The target, a Brachyspira protein containing a type I restriction enzyme endonuclease domain: MIQSGIFSDRIKKIMERYNNNAIDNIEVIDEILNLADDLDNIEKEANDLGLSNEEKAMYDAMLSPINTDYNKEEIKTMAKELAVIIEKNSEDIDWQSKESTRSKMKMDIKRFLKIHKYPKEFENTALDNILRQAENYEILKYS

The starting design, a 72-residue minibinder: NEEEEKEKKFQERLDKLLDKLEKFFDENGDKEYVKQFFKMIAQILEAMAENDPELKERLRKAMKFIESILKR

Structure prediction before any mutation:
């Protein structure tokens, strides 16, 4: 997942739970600490793999549905190619809100997964993960 | 005594958070998302301070650190 998407969703959830009295002051601090640790681990893991943040997000999106021993070098290669596809399709600033452009992105990703023979069983889950990561790309572009 | 213990525990967690955020910035400060991350943390701490004025003083050090980061 792109790092901004990870902390944005979790911070919103922390605030909702705090405002609803589901967690207390110490628990809020603990959740922030956990988030910072998770971000540190993501950065360390990306550095160890030699992947950019977007490439790591694609890597995780494709690997996470597959809960078995798997060829991670193949997923790493796919992640680099997929990041290029996402970048090319996201040149239109409004792609997320335009149905035709969003459908083209989805179709290009589906074709990509099929060409690389990504496991059919997990294809839809991976597609959803990839699209969610691509939507977070806009935040990184303007920060 | 229970109240004192809870306050001490909270202050220990807050000190830990400040140390963690300082280290996080030292290691990741060049990343594009880091300022947005600290800004959102500041929003949480501000909300806590608004709900409990006694927390406002305890959070002051952490808020000052975050503000210094956001100025860079």
């Amino acid at each position: 997942m792109i790092q901004s998407g990870i902390f944005s969703d979790r911070i919103k959830k922390i605030m909702e739970r705090y405002n609803n009295n589901a967690i207390d002051n110490i628990e809020v601090i603990d959740e922030i600490l956990n988030l910072a640790d998770d971000l540190d681990n993501i950065e360390k893991e990306a550095n160890d793999l030699g992947l950019s943040n977007e490439e790591k997000a694609m890597y995780d999106a494709m690997l996470s549905p597959i809960n078995t021993d798997y060829n991670k070098e193949e997923i790493k290669t796919m992640a680099k190619e997929l990041a290029v596809i996402i970048e090319k399709n996201s040149e239109d600033i409004d792609w997320q809100s335009k149905e035709s452009t969003r459908s083209k992105m989805k179709m290009d990703i589906k074709r990509f997964l099929k060409i690389h023979k990504y496991p059919k069983e997990f294809e839809n889950t991976a597609l959803d993960n990839i699209l969610r990561q691509a939507e977070n790309y806009e935040i990184l572009k303007y920060s | 005594n229970e109240e004192e213990e809870k306050e001490k525990k909270f202050q220990e967690r807050l000190d830990k958070l400040l140390d963690k955020l300082e280290k996080f910035f030292d290691e990741n400060g060049d990343k594009e998302y880091v300022k947005q991350f600290f800004k959102m943390i500041a929003q949480i701490l501000e909300a806590m301070a608004e709900n409990d004025p006694e927390l406002k003083e305890r959070l002051r050090k952490a808020m000052k650190f975050i503000e210094s980061i956001l100025k860079r």

The site is a helical, largely hydrophobic face of the target, lined by Phe7, Ile11, Met15, Ile29, Ile32, Leu33 and Leu39, with the acidic Asp30, Asp37, Asp40 and Glu43 along its edge. The binder lays its first two helices across it. All structures and binding outcomes here come from a prediction model, not from experiments. Each mutant is compared with the parent sequence, meaning the best design so far.

The Tyr33 to Trp mutant, scored against the target, shows a predicted loss in affinity. In the binder's second helix, Tyr33 rests on the target's Gln3, Phe7 and Glu43 and hydrogen bonds to Glu43. Trp gives these up for contact with the target's Met1, and the binder's Asn28 loses its hydrogen bond to the target's Asp40. The larger ring, with no hydroxyl, seems a poorer match for this corner.

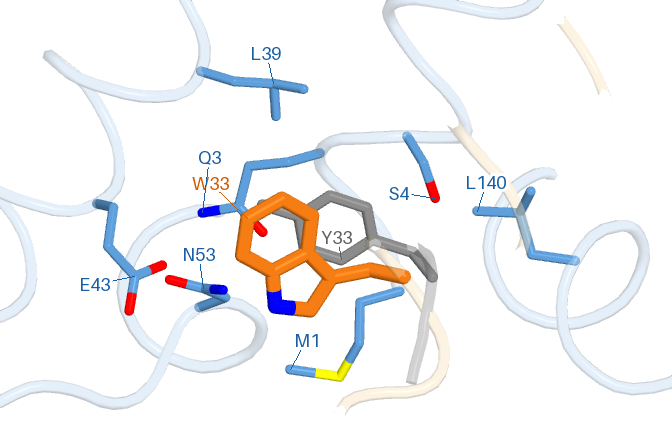
Tyr33 to Trp near the target's Met1, Gln3 and Glu43, with the old side chain in gray, the new one in orange and target residues in blue. Here and below, any dashes link polar atoms that lie close in one sampled model; the text counts only contacts that most of the models share.

In silico, the mutant combining Lys16 to Leu and Asn51 to Pro is on par with the parent sequence in affinity. Lys16, in the first helix, lies against the target's Leu33, which Leu only grazes. Asn51, at the end of the second helix, brushes the target's Tyr18, while Pro makes no lasting contact. Neither original residue looks essential here, and the parent stays.

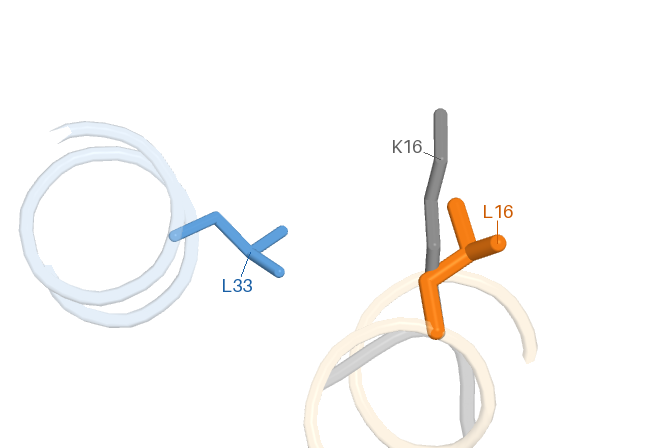
Lys16 to Leu beside the target's Leu33.

Were the binder to take on Phe24 to Tyr, the predicted result would be weaker binding. Either ring sits against the target's Leu39 and Asp40 from the first helix. With Tyr, however, Asp40 loses its salt bridge to the binder's Lys20 and its hydrogen bond to the binder's Asn28. The added hydroxyl may unsettle these polar pairings.

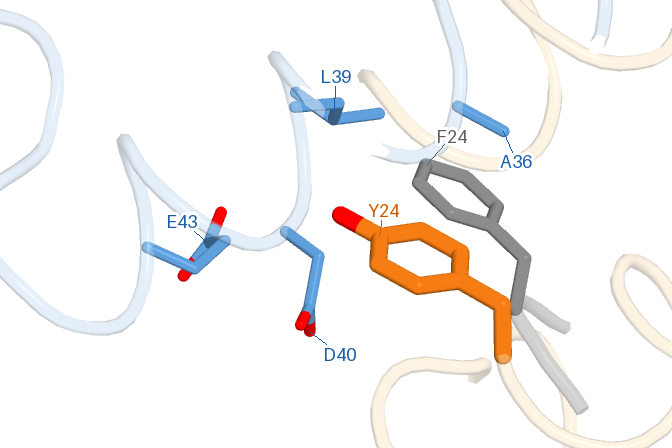
Phe24 to Tyr with the target's Ala36, Leu39, Asp40 and Glu43.

Scored against the target, Leu45 to Pro brings a large predicted loss in affinity. Leu45 only skims the target's Ile29 and Ile32, so little direct contact is at stake. But it sits within the second helix, where proline cannot donate a backbone hydrogen bond. A distorted helix could explain why even the binder's distant Lys20 and Asn28 let go of the target's Asp40.

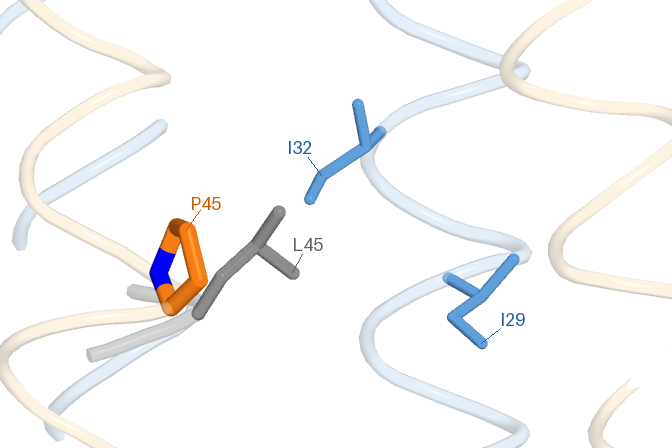
Leu45 to Pro near the target's Ile29 and Ile32.

The computed affinity of the Glu32 to Gln mutant matches that of the parent sequence. In the loop between the first two helices, Glu32 has no stable partner on the target, and Gln just reaches the target's Lys141. The charge here appears to matter little, and the mutation is not kept.

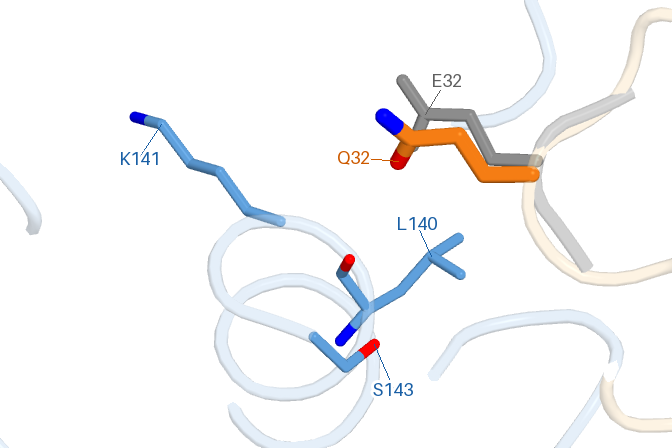
Glu32 to Gln near the target's Leu140, Lys141 and Ser143.

With both Phe37 to Glu and Met48 to Gln, the binder would be expected to bind far more weakly. These second-helix residues cover separate patches of the target: Phe37 meets Phe7, Leu35, Ala36 and Leu39, while Met48 meets Tyr18, Asn25 and Val28. The mutant cannot be placed on the target with confidence. Burying polar groups against greasy surfaces is costly, which is a likely cause, though the blame cannot be divided between the mutations.

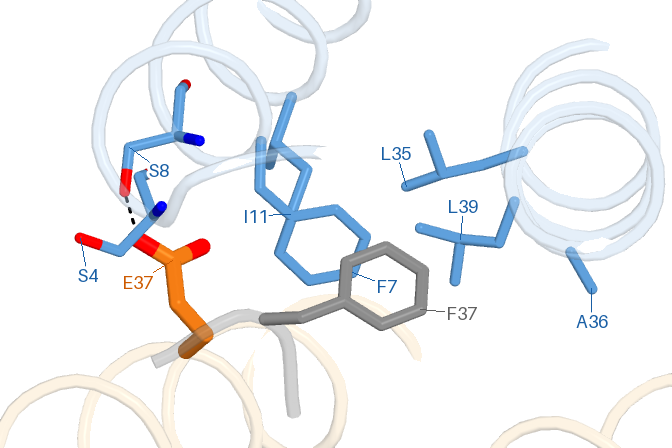
Phe37 to Glu among the target's Phe7, Ile11, Leu35, Ala36 and Leu39.

The Asn28 to Leu mutant shows a predicted drop in affinity. At the end of the first helix, Asn28 hydrogen bonds to the target's Asp40. Leu cannot, and leans on the target's Glu43 instead, while the binder's Tyr33 and Gln36 slip off the target's Phe7. This acidic edge probably prefers a hydrogen bond donor to plain hydrocarbon.

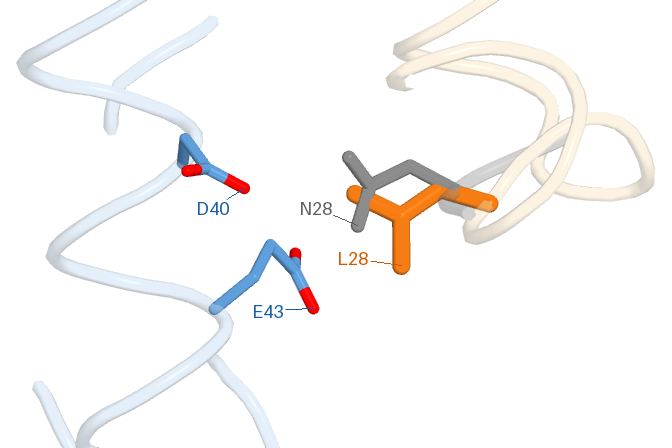
Asn28 to Leu facing the target's Asp40 and Glu43.

In silico, the Met40 to Glu mutant's affinity improves over the parent sequence. Met40, in the second helix, lies against the target's Phe7, Ser8 and Ile11. Glu keeps that packing and adds a hydrogen bond to Ser8, so it seems to suit a spot where hydrophobic and polar surfaces meet. Farther along, the binder's Asn51 and Asp52 gain hydrogen bonds to the target's Tyr18 and Asn25, respectively, which may also help. This mutant becomes the parent sequence.

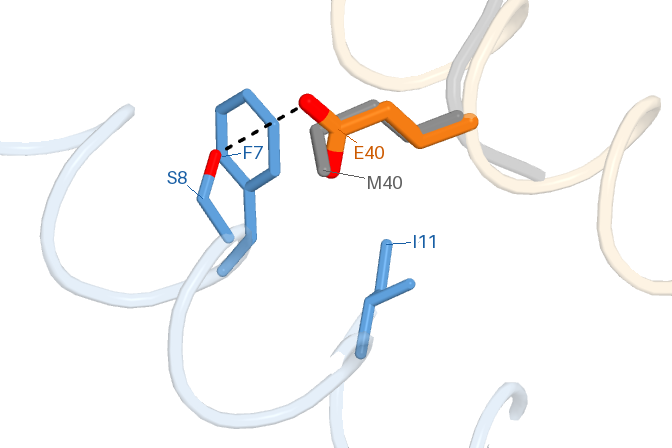
Met40 to Glu with the target's Phe7, Ser8 and Ile11.

Were the binder to take on Phe10 to Leu and Asn51 to Ile, the model predicts a large loss of binding. Phe10, in the first helix, covers the target's Asn25, Ile26 and Ile29, and Asn51 now hydrogen bonds to the target's Tyr18. No reliable bound arrangement emerges for the mutant. Leu offers less surface and Ile cannot form that bond, so either mutation, or both, could be responsible.

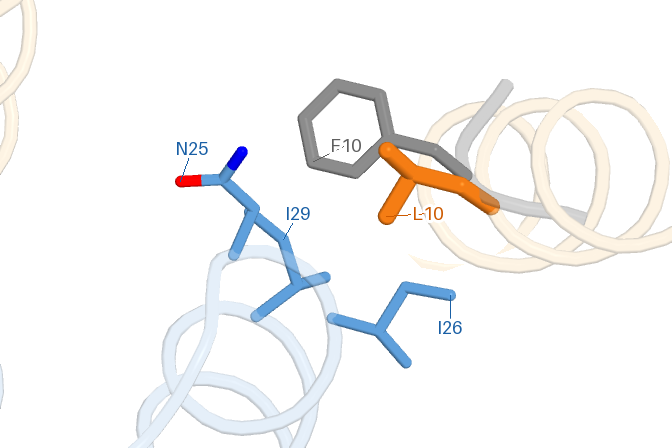
Phe10 to Leu, with the mutant laid onto the earlier design's pose beside the target's Asn25, Ile26 and Ile29.

Scored against the target, Lys35 to Arg gives no change in predicted affinity. Neither side chain engages the target consistently from this second-helix position, and the positive charge is preserved. The parent keeps Lys35.

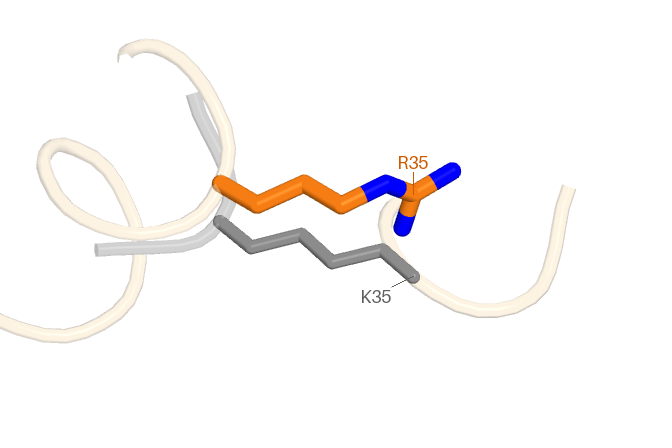
Lys35 to Arg, with no target residue close enough to be drawn.

The Phe24 to Leu mutant's modelled affinity is level with the parent sequence. Leu holds on to the target's Leu39 and trades contact with its Asp40 for Ala36. The binder's Tyr33, Gln36 and Glu40 leave the target's Phe7, but Tyr33 finds the target's Ile6 and Leu39, and Gln36 bonds to the backbone of its Gln3. Taken with the Tyr mutant, this suggests that position 24 needs a nonpolar side chain, though not necessarily a ring. Phe24 stays.

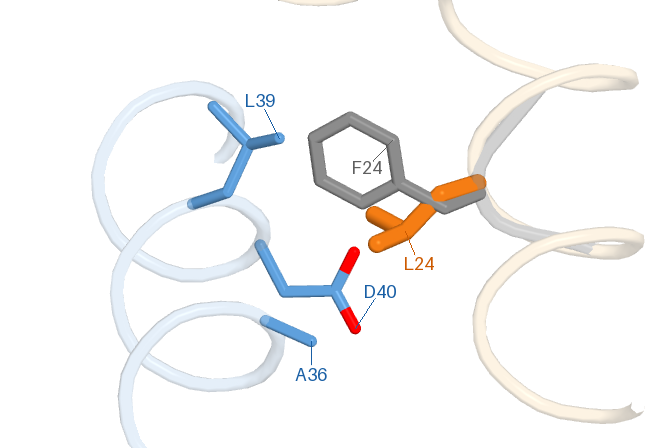
Phe24 to Leu, with the old binder laid onto the new pose beside the target's Ala36, Leu39 and Asp40.

A binder carrying Lys31 to Ile and Phe37 to Tyr would be expected to bind much more weakly. In the parent, the loop residue Lys31 touches the target's Glu43, and Phe37 nestles among the target's Phe7, Ile11, Leu35, Ala36 and Leu39. The model finds no convincing placement for the mutant. As with Glu at position 37, a polar group in this hydrophobic pocket is a plausible culprit, but again a second mutation clouds the picture.

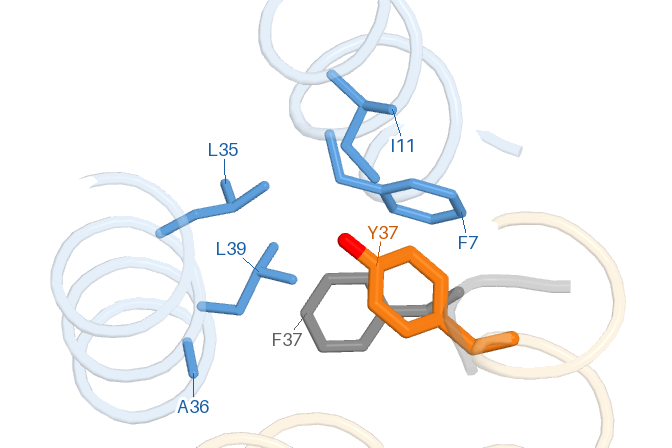
Phe37 to Tyr, with the mutant laid onto the earlier design's pose among the target's Phe7, Ile11, Leu35, Ala36 and Leu39.

The mutant pairing Asn28 to Tyr with Ile44 to Ala shows a predicted gain in affinity. In the parent, Asn28 now only grazes the target's Asp40 and Glu43. Tyr lies against both and hydrogen bonds to Asp40, supplying the donor that Leu lacked. In the second helix, Ile44 touches the target's Ile11, Met15 and Ile32, whereas Ala retains only Met15. The binder's Asn51 also loses its hold on the target's Tyr18. Tyr28 may outweigh these losses, or the smaller Ala44 may let the helix settle better, and this mutant cannot tell us which. Both mutations enter the parent sequence.

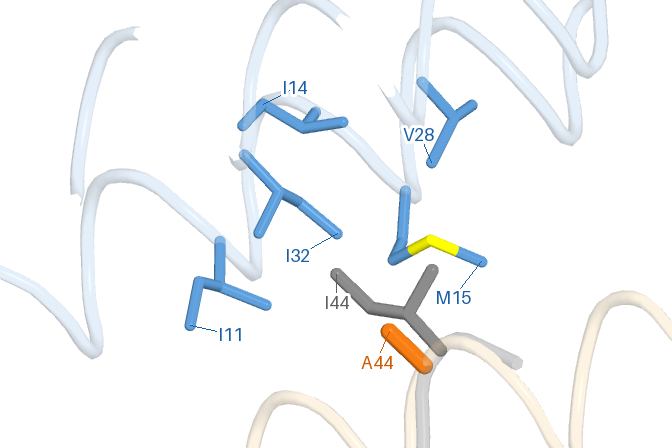
Ile44 to Ala near the target's Ile11, Met15 and Ile32.

In silico, the Ile41 to Phe mutant's affinity falls far below that of the parent sequence. Ile41 sits in the second helix against the target's Ile32, and Phe keeps that contact. However, the binder's Phe37 loses the target's Ala36, and its Tyr33 shifts from the target's Ile2 to Gln3. The ring may be too bulky, displacing its neighbors.

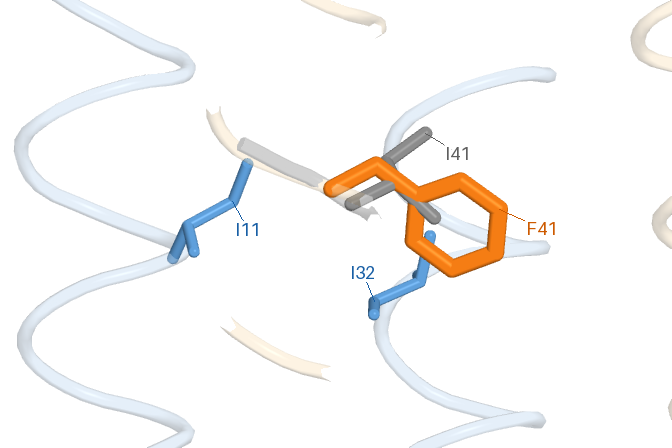
Ile41 to Phe beside the target's Ile11 and Ile32.

Were the binder to take on Ile41 to Leu, predicted binding would weaken. Leu reaches the target's Ile11 as well as Ile32, but the binder's Phe37 loses Ile11, and its Phe24 and Tyr33 lose the target's Asp40 and Ile2, respectively. Leu and Ile are the same size, so branching seems to matter here as well as bulk.

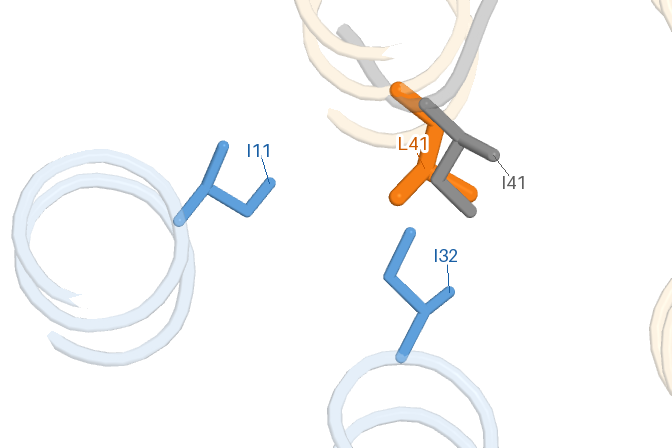
Ile41 to Leu beside the target's Ile11 and Ile32.

Scored against the target, Lys31 to Ala leaves predicted affinity about the same. The loop's Lys31 now forms a salt bridge with the target's Glu43, and Ala removes it at no clear cost, perhaps because exposed charges are already well satisfied by water. This hints that Phe37 to Tyr was the bigger problem in the earlier double mutant, although Ala is not Ile. The parent is unchanged.

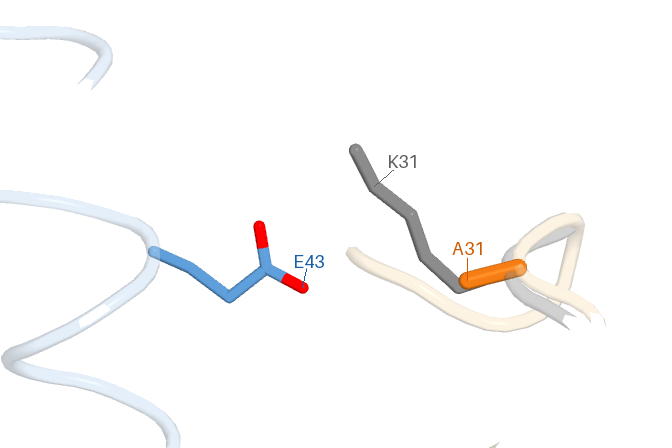
Lys31 to Ala near the target's Glu43.

The Ile41 to Trp mutant's computed affinity declines sharply relative to the parent sequence. Trp still touches the target's Ile32, but the binder's Tyr33 moves from the target's Ile2 and Phe7 to Met1, and its Lys9 comes off the target's Ile26. Together with Phe and Leu, this points to a snug space that fits Ile and penalizes large rings most.

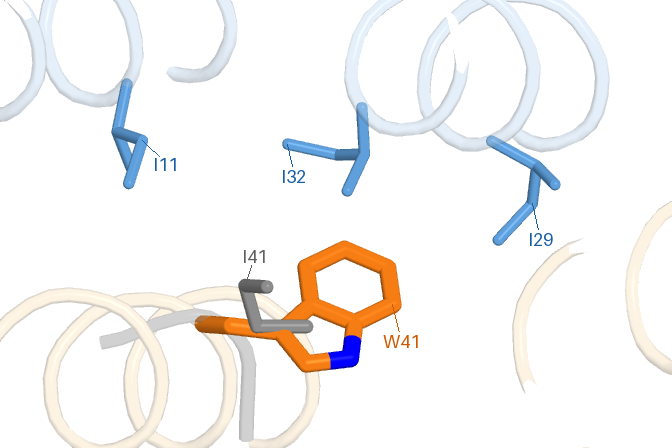
Ile41 to Trp among the target's Ile11, Ile29 and Ile32.

The best design overall carries Asn28 to Tyr, Met40 to Glu and Ile44 to Ala. It is predicted to bind far better than the starting design, and its interface is modelled with confidence.

Its sequence: NEEEEKEKKFQERLDKLLDKLEKFFDEYGDKEYVKQFFKEIAQALEAMAENDPELKERLRKAMKFIESILKR

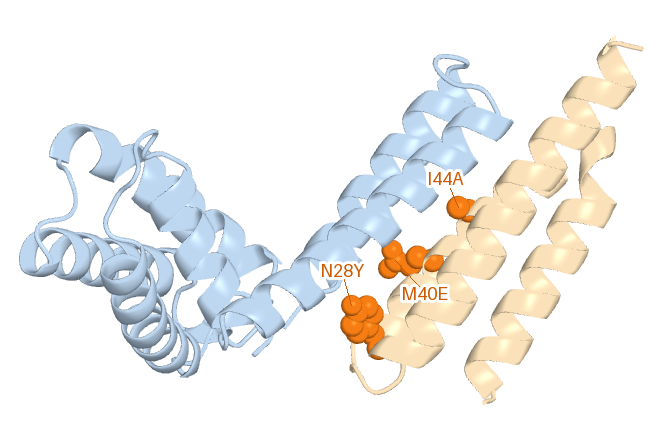
The final complex, with the target in pale blue, the binder in pale orange and the side chains that differ from the start as orange spheres.

For this target, the predictions favor a close-fitting hydrophobic center. The binder's Phe37 fills the pocket by the target's Phe7 and Leu39, its Ile41 meets the target's Ile32, and Phe or Leu at binder position 24 covers Leu39. The binder's Phe10, Leu17 and Met48 extend this surface, though none is mutated alone, and Ala suffices at position 44 in the company of Tyr28.

Around that center, the predictions favor side chains that both pack and make polar bonds: the binder's Glu40 with the target's Ser8, Tyr28 with the target's Asp40, and Tyr33 with the target's Glu43. The binder's Arg13 and Lys20 pair with the target's acidic edge but go untested, while positions 31, 32 and 35 appear to have some freedom. The models argue against proline within the second helix, Leu or large rings at position 41, Trp at 33, Tyr at 24, Leu at 28 and, less certainly, polar groups at 37.